Minibinder variants against a Eubacteriales sigma-70 family sigma factor

A phenylalanine, the second of an adjacent pair, marked the spot on the target where both helices of the starting minibinder met it. The target was a sigma-70 family RNA polymerase sigma factor from Eubacteriales, and the binder was 65 residues long.

Target sequence: MNDPEIIELYWNKNTKAISASMDKYGSYCFTVANGILGDAQDSEECVNDTWLRAWNAIPPTRPTVLKVFFAKITRHLSFDRYKAKKSLKRGGGETMLVLEELAECIADESDVESQVGAKILGKSINRFVLSLSEREQNLFVRRYFFSEPIKSIADRYDTNENNVNVTLSRIRKRLRSHLSKEGYFDE

Starting binder: PNPKRIFEVFEEFAEKGIEYIRKMRRLKREAPESELERLMRELWRDAQRDFDALFFLHIPAAFEE

This is the structural model for those sequences.
């Protein structure tokens, strides 16, 4: 079934719109949701909710590119569920582990006569991360920006925990070297 | 997630992370041993709250294509 036909099913309030949407775009929307959520059940629920949102938006909306329209709905629903899930993890110990891992790269006050401001150091770290390969950036961002557990990262990128740990350890050593060369971390 | 958009907001996360790393180190040096575990748990809870606030403020930018 082509996209104009699917859109007309929505406009006519024909419930076949939902099954046609799932058949054509279900796998694509699942990939979008799972990229955010990392949980198959949550992702399936977001995909199902996407069709309900489309049902209520079409009419009066007439999407120019139906695939993009569904992807935007799925992303917003996944953001909302991600926010709720992260809020429920209040007091989680993963933030502690992430902070301790990053502390290896940051000069101790006892090792430096004067402290570089956190803003300046943060800018230097950001430049370093931008210099990494796409795979390295993804692992670093997932770990240190999202506080994602090592097992979850390993599953997400179809690898094992040891590979993730070794890669992150290698990145942290390179970060320390980067900060040392810029004068933020004395040897 | 969109890596380019994430890096545009990452600077604030990195700054806050550094601030908490420095607080953590100060606690380890200065806190009474009997209080260290409790004070560290409070620090981690505060860090989680602040990171969640930054994340929620910037989440549309982090996932925009």
């Amino acid at each position: 079934m082509n996209d104009p036909e699917i859109i007309e099913l929505y406009w006519n309030k024909n419930t076949k719109a939902i099954s046609a949407s799932m058949d054509k775009y279900g796998s694509y929307c699942f990939t979008v949701a799972n990229g955010i959520l990392g949980d198959a059940q949550d992702s399936e629920e977001c995909v199902n909710d996407t069709w309900l949102r489309a049902w209520n938006a079409i009419p009066p909306t007439r999407p120019t590119v139906l695939k993009v329209f569904f992807a935007k709905i799925t992303r917003h629903l996944s953001f909302d569920r991600y926010k709720a899930k992260k809020s429920l993890k209040r007091g989680g110990g993963e933030t502690m582990l992430v902070l301790e891992e990053l502390a290896e790269c940051i000069a101790d006050e006892s090792d430096v006569e004067s402290q570089v401001g956190a803003k300046i150091l943060g800018k230097s770290i950001n430049r370093f991360v931008l210099s990494l390969s796409e795979r390295e950036q993804n692992l670093f961002v997932r770990r240190y920006f999202f506080s994602e557990p090592i097992k979850s990262i390993a599953d997400r990128y179809d690898t094992n925990e040891n590979n993730v740990n070794v890669t992150l350890s290698r990145i942290r050593k390179r970060l320390r070297s980067h900060l040392s060369k810029e004068g933020y971390f004395d040897e | 997630p969109n890596p380019k958009r994430i890096f545009e907001v990452f600077e604030e996360f990195a700054e806050k992370g550094i601030e908490y790393i420095r607080k953590m180190r100060r606690l380890k040096r200065e806190a009474p041993e009997s209080e260290l575990e409790r004070l560290m748990r409070e620090l981690w809870r505060d860090a989680q709250r602040d990171f969640d606030a930054l994340f929620f403020l910037h989440i549309p930018a982090a996932f925009e294509e």

That residue, target Phe146, lay against Ile6 of the binder's first helix and Phe55 of its second. Every structure and outcome here reflects a computed view of the interface, not a laboratory measurement. Each round made one or more swaps in the incumbent, the best design so far, and was judged against it.

Round 1. I6V+I21K+R26E gave a much poorer predicted binder, with no reliable placement on the target. In the first helix, Ile6 had touched target Phe146, Ile21 had nestled against Leu99, Leu102 and Ala103, and Arg26 had lacked a steady partner. Putting lysine's charge into a hydrophobic patch was a plausible cause, though no swap was tested alone.

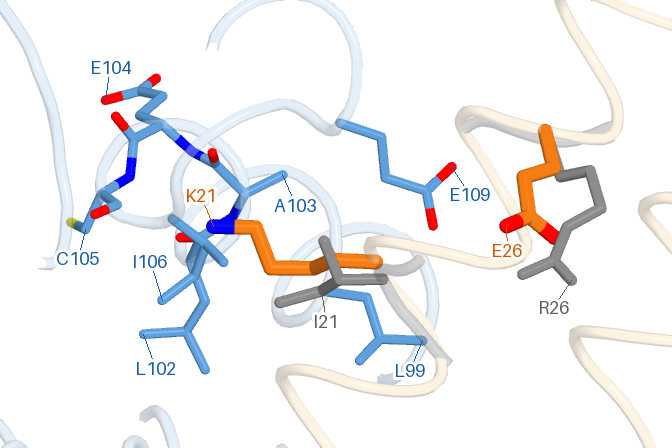
I21K and R26E near target Leu99, Leu102, Ala103 and Glu109, with old side chains gray, new ones orange and target residues blue. These views use one predicted model apiece and draw its polar contacts as dashes; the text follows the consensus of the predictions, so the two can differ.

Round 2. M24F was predicted to be damaging. Met24, in the first helix, had rested on target Met96 and Glu100, and the variant could not be placed with confidence. A rigid ring may have fitted less easily than flexible methionine.

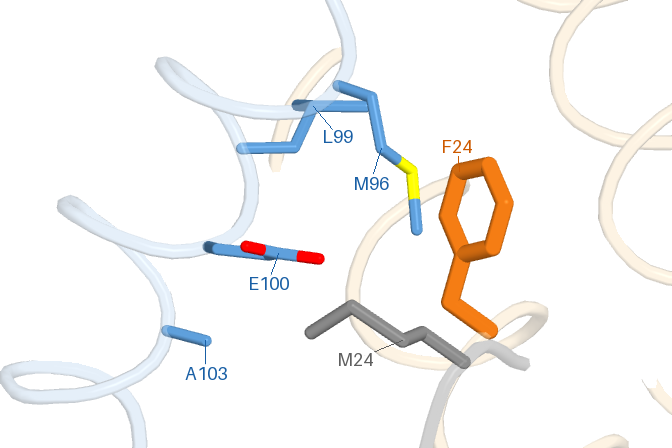
M24F beside target Met96, Leu99, Glu100 and Ala103.

Round 3. With R25L, the design was predicted to bind worse. Arg25, in the first helix, had hydrogen-bonded to the target backbone at Ala103, Ile106 and Ala107. A leucine side chain cannot donate such bonds, which probably explained why the variant's pose was uncertain.

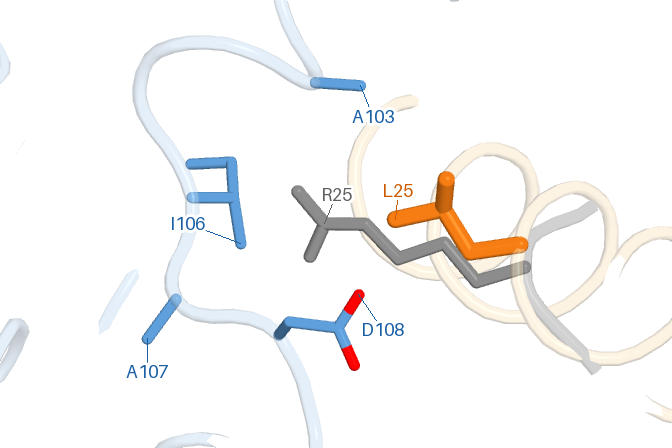
R25L beside target Ala103, Ile106, Ala107 and Asp108.

Round 4. F10G+W44E+F56E produced a much better predicted binder, which became the incumbent. In the first helix, Gly10 largely gave up Phe10's packing against target Val129 and Phe145. In the second, Glu44 kept tryptophan's contact with target Met96 and added a hydrogen bond to the Gly93 backbone, while position 56 moved from target Lys83 to Phe79. Shedding bulky rings may have eased the fit, but the credit could not be divided.

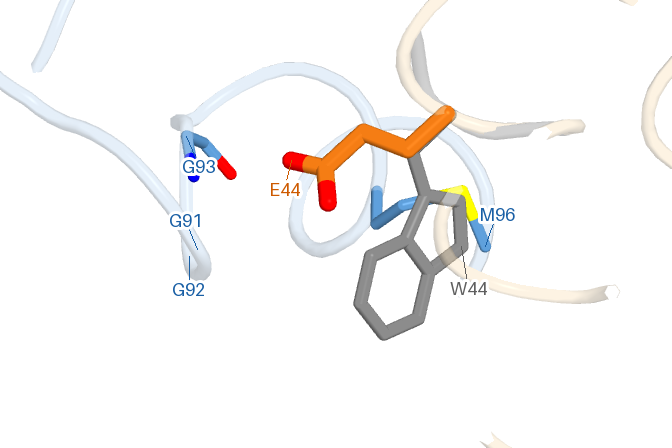
W44E beside target Gly91, Gly92, Gly93 and Met96.

Round 5. The predicted effect of G10R was positive, and the swap was carried forward. Like glycine, Arg10 only grazed target Asn126, so its own contacts did not explain the gain. Nearby, binder Lys4 gained a salt bridge to target Asp158, Arg5 a hydrogen bond to Gln137, and Ile6 a contact with Gly35.

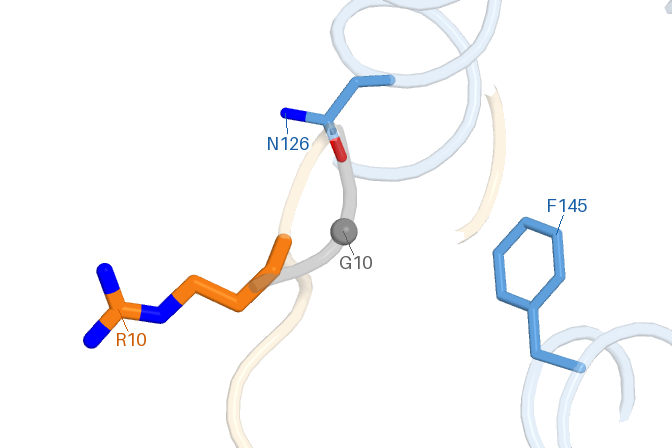
G10R near target Asn126 and Phe145.

Round 6. M24F, now made in the updated incumbent, was predicted to bind worse. The ring kept methionine's contact with target Met96 but exchanged Glu100 for Leu99. Binder Ala14 and Arg22 lost contacts with target Phe145 and Gln115, respectively, suggesting that the ring disturbed the seating of the first helix.

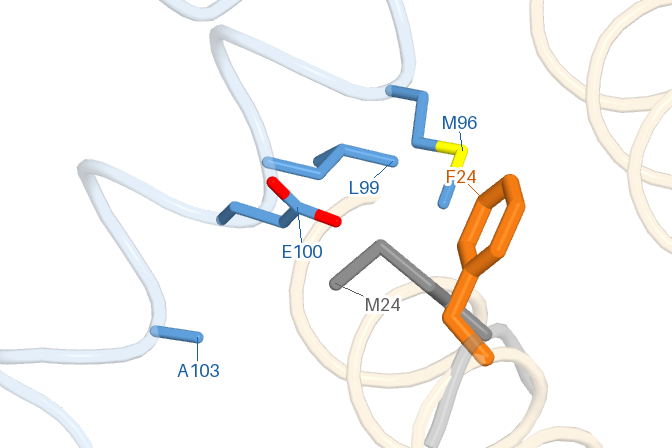
M24F among target Met96, Leu99, Glu100 and Ala103.

Round 7. E11Q+R25K+E44H was predicted to be severely damaging, and the pose shifted. Lys25 kept backbone hydrogen bonds to target Ala103 and Ile106 but lost arginine's bond to Ala107 and its salt bridge to Asp108. Gln11 traded packing around target Lys123 and Asn126 for hydrogen bonding, and His44 kept target Met96 but lost Thr95. Lysine may have been unable to replace arginine's branched head, although the other swaps could have contributed.

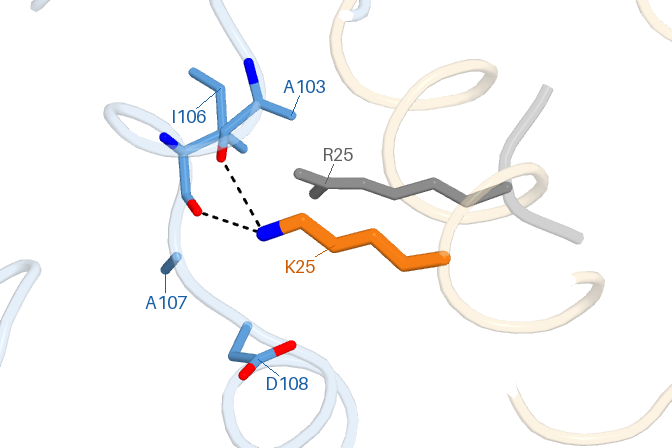
R25K beside target Ala103, Ile106, Ala107 and Asp108.

Round 8. E15Y made a far poorer predicted binder. Glu15, midway along the first helix, had lain against target Ala118 and Lys119, whereas tyrosine lay across Lys119, Gly122 and Lys123. A bulky neutral ring probably suited this lysine-bearing surface less well than an acid.

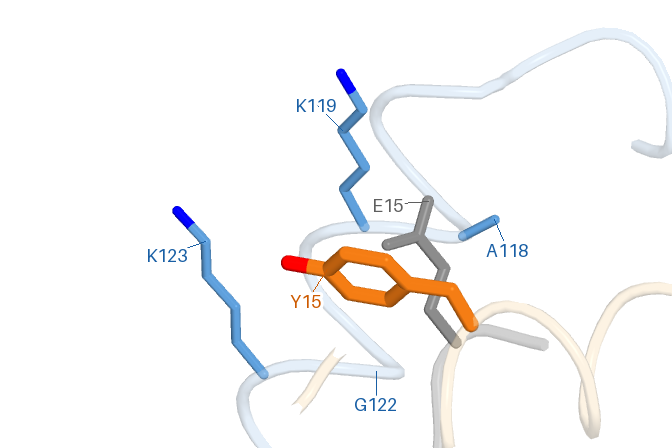
E15Y beside target Ala118, Lys119, Gly122 and Lys123.

Round 9. F55E had a strongly negative predicted effect. From the second helix, Phe55 had reached into a cluster of target Ile36, Phe79, Tyr82 and Phe146, of which glutamate retained only Phe146. Lost packing and a charge in nonpolar surroundings were the likely costs.

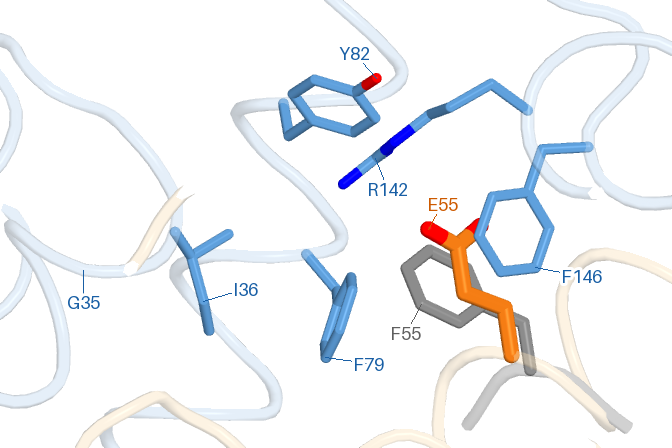
F55E among target Ile36, Phe79, Tyr82 and Phe146.

Round 10. P60E was predicted to be advantageous and joined the incumbent. Pro60, late in the second helix, had made no consistent contact, while glutamate lay against target Arg75. Opposite charges may have helped, though no salt bridge was seen. Removing proline, which lacks a backbone hydrogen-bond donor, may also have steadied the helix.

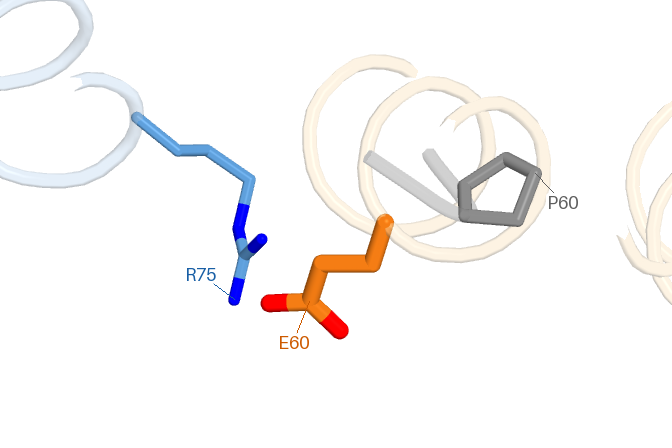
P60E beside target Arg75.

Round 11. With I18W+Q48Y+D52L, the design was predicted to bind much worse, and no dependable pose emerged. Ile18, in the first helix, had fitted against target Ala118, Leu121 and Ile125. In the second, Gln48 had touched target Lys86, while Asp52 had paired with that lysine's charge and hydrogen-bonded to Tyr82. Crowding by tryptophan and loss of the acid were both plausible causes.

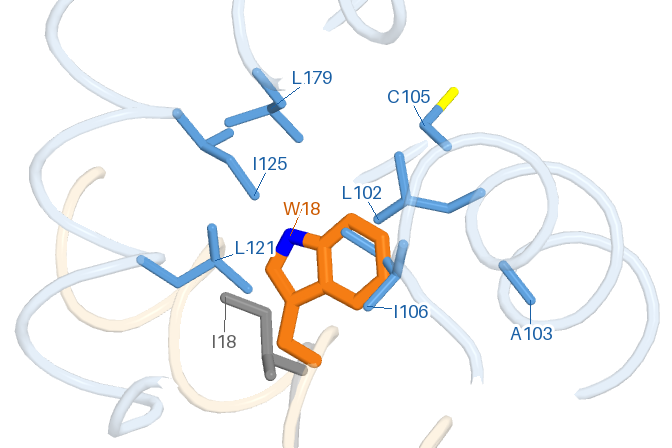
I18W near target Leu102, Ile106, Leu121 and Ile125.

Round 12. E44D was predicted to be tolerated, leaving the design about level, and Glu44 stayed. The shorter acid kept the contact with target Met96 and added hydrogen bonds to the backbone of Gly93, Thr95 and Met96. Losses elsewhere, including the salt bridge from binder Glu56 to target Lys83, may have offset them.

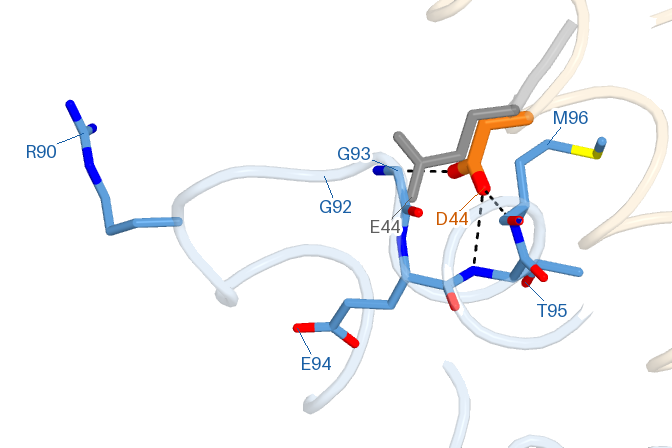
E44D beside target Gly93, Thr95 and Met96.

Round 13. The predicted effect of A47M was roughly neutral, and it was not kept. Ala47, in the second helix, had only brushed target Thr95 and Leu99. Methionine packed against both, but binder Phe51 lost those same partners, so one side chain seemed merely to displace another.

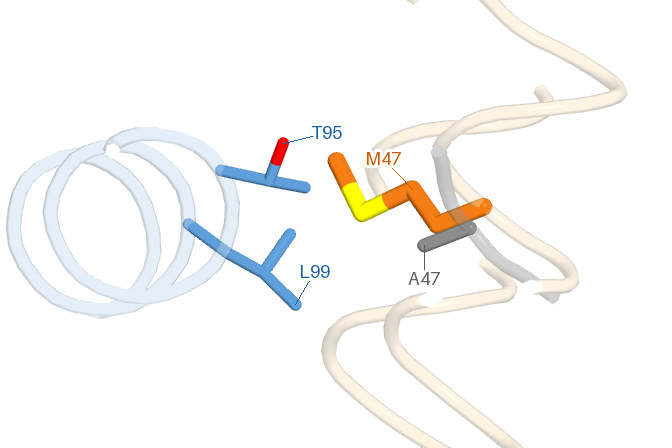
A47M beside target Thr95 and Leu99.

Round 14. M24W+E56F+E60Y yielded a much poorer predicted binder whose placement was unresolved. A large ring replaced Met24 beside target Met96 and Glu100, and the acids facing target Lys83 and Arg75 were removed. The result agreed with earlier rounds at these positions without singling out a cause.

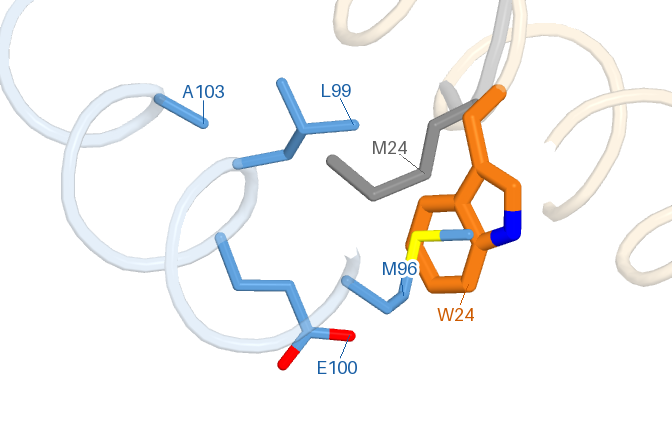
M24W near target Met96, Leu99, Glu100 and Ala103.

Round 15. F51L+E56M+H58L, all in the second helix, was predicted to be highly damaging. Leu51 scarcely reached target Thr95, where phenylalanine had met both Thr95 and Leu99. Met56 kept target Phe79 but lost the Lys83 salt bridge, and Leu58 touched target Phe146 as histidine had. Reduced packing, lost charge pairing or both may have mattered.

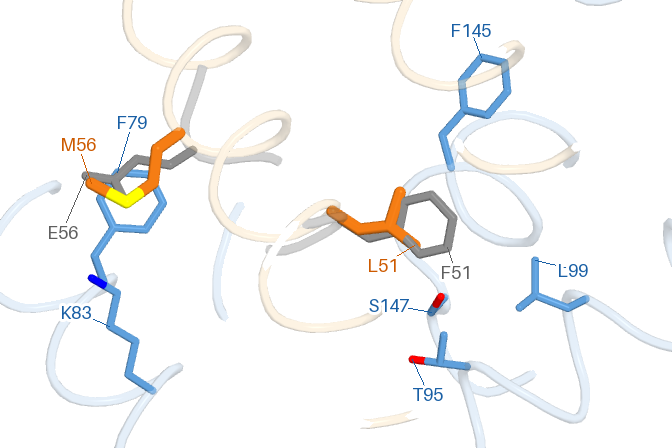
E56M and F51L near target Phe79, Lys83, Thr95 and Leu99.

Round 16. For F7N+E56F+F63T, the predicted effect was negative. Asn7, early in the first helix, hydrogen-bonded to target Asn126 but lost phenylalanine's packing with Leu130. Phe56 touched target Phe79, Tyr82 and Lys83 without the salt bridge. Thr63 kept target Val32 and bonded to Arg75, but gave up Tyr28 and Thr31. The new contacts apparently did not repay the combined losses.

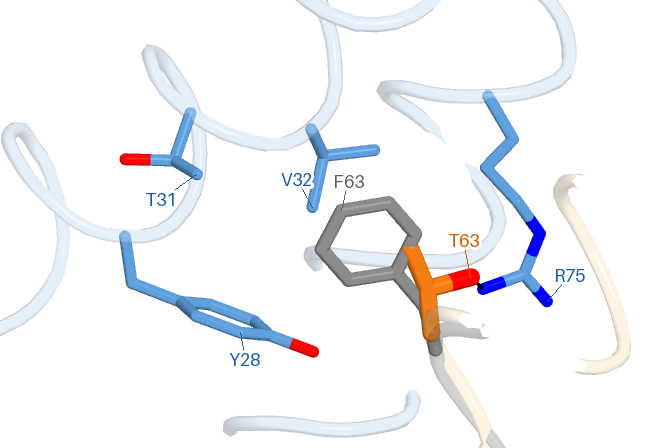
F63T beside target Tyr28, Thr31, Val32 and Arg75.

The best design overall was the incumbent from round 10. It carried F10R+W44E+F56E+P60E relative to the start and was predicted to bind far better, with a confidently modelled interface. In that complex, binder Arg10 hydrogen-bonded to target Gln137 and lay against Val141 and Phe145.

Final binder: PNPKRIFEVREEFAEKGIEYIRKMRRLKREAPESELERLMRELERDAQRDFDALFELHIEAAFEE

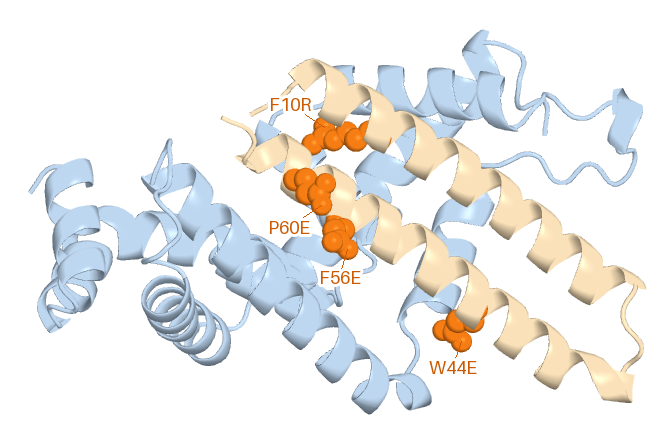
The whole final complex, with the target pale blue, the binder pale orange and side chains that differ from the start as orange spheres.

The predictions favored a binder with hydrophobic side chains on both helices, bordered by suitably charged ones. Single swaps supported Phe55 in the cluster around target Phe146, Arg25 against the target backbone from Ala103 to Ala107, and flexible Met24 beside target Met96. They also favored Glu15 near target Lys119, Glu60 near target Arg75, and arginine over glycine at binder position 10.

Combined swaps gave less certain support to aliphatic Ile18 and Ile21, aromatic Phe7, Phe51 and Phe63, and acids at binder positions 52 and 56, facing target Lys86 and Lys83. Either acid served at position 44. The predictions disfavored the rings tried at positions 15 and 24, charges in the hydrophobic patches, and the replacements of Arg25.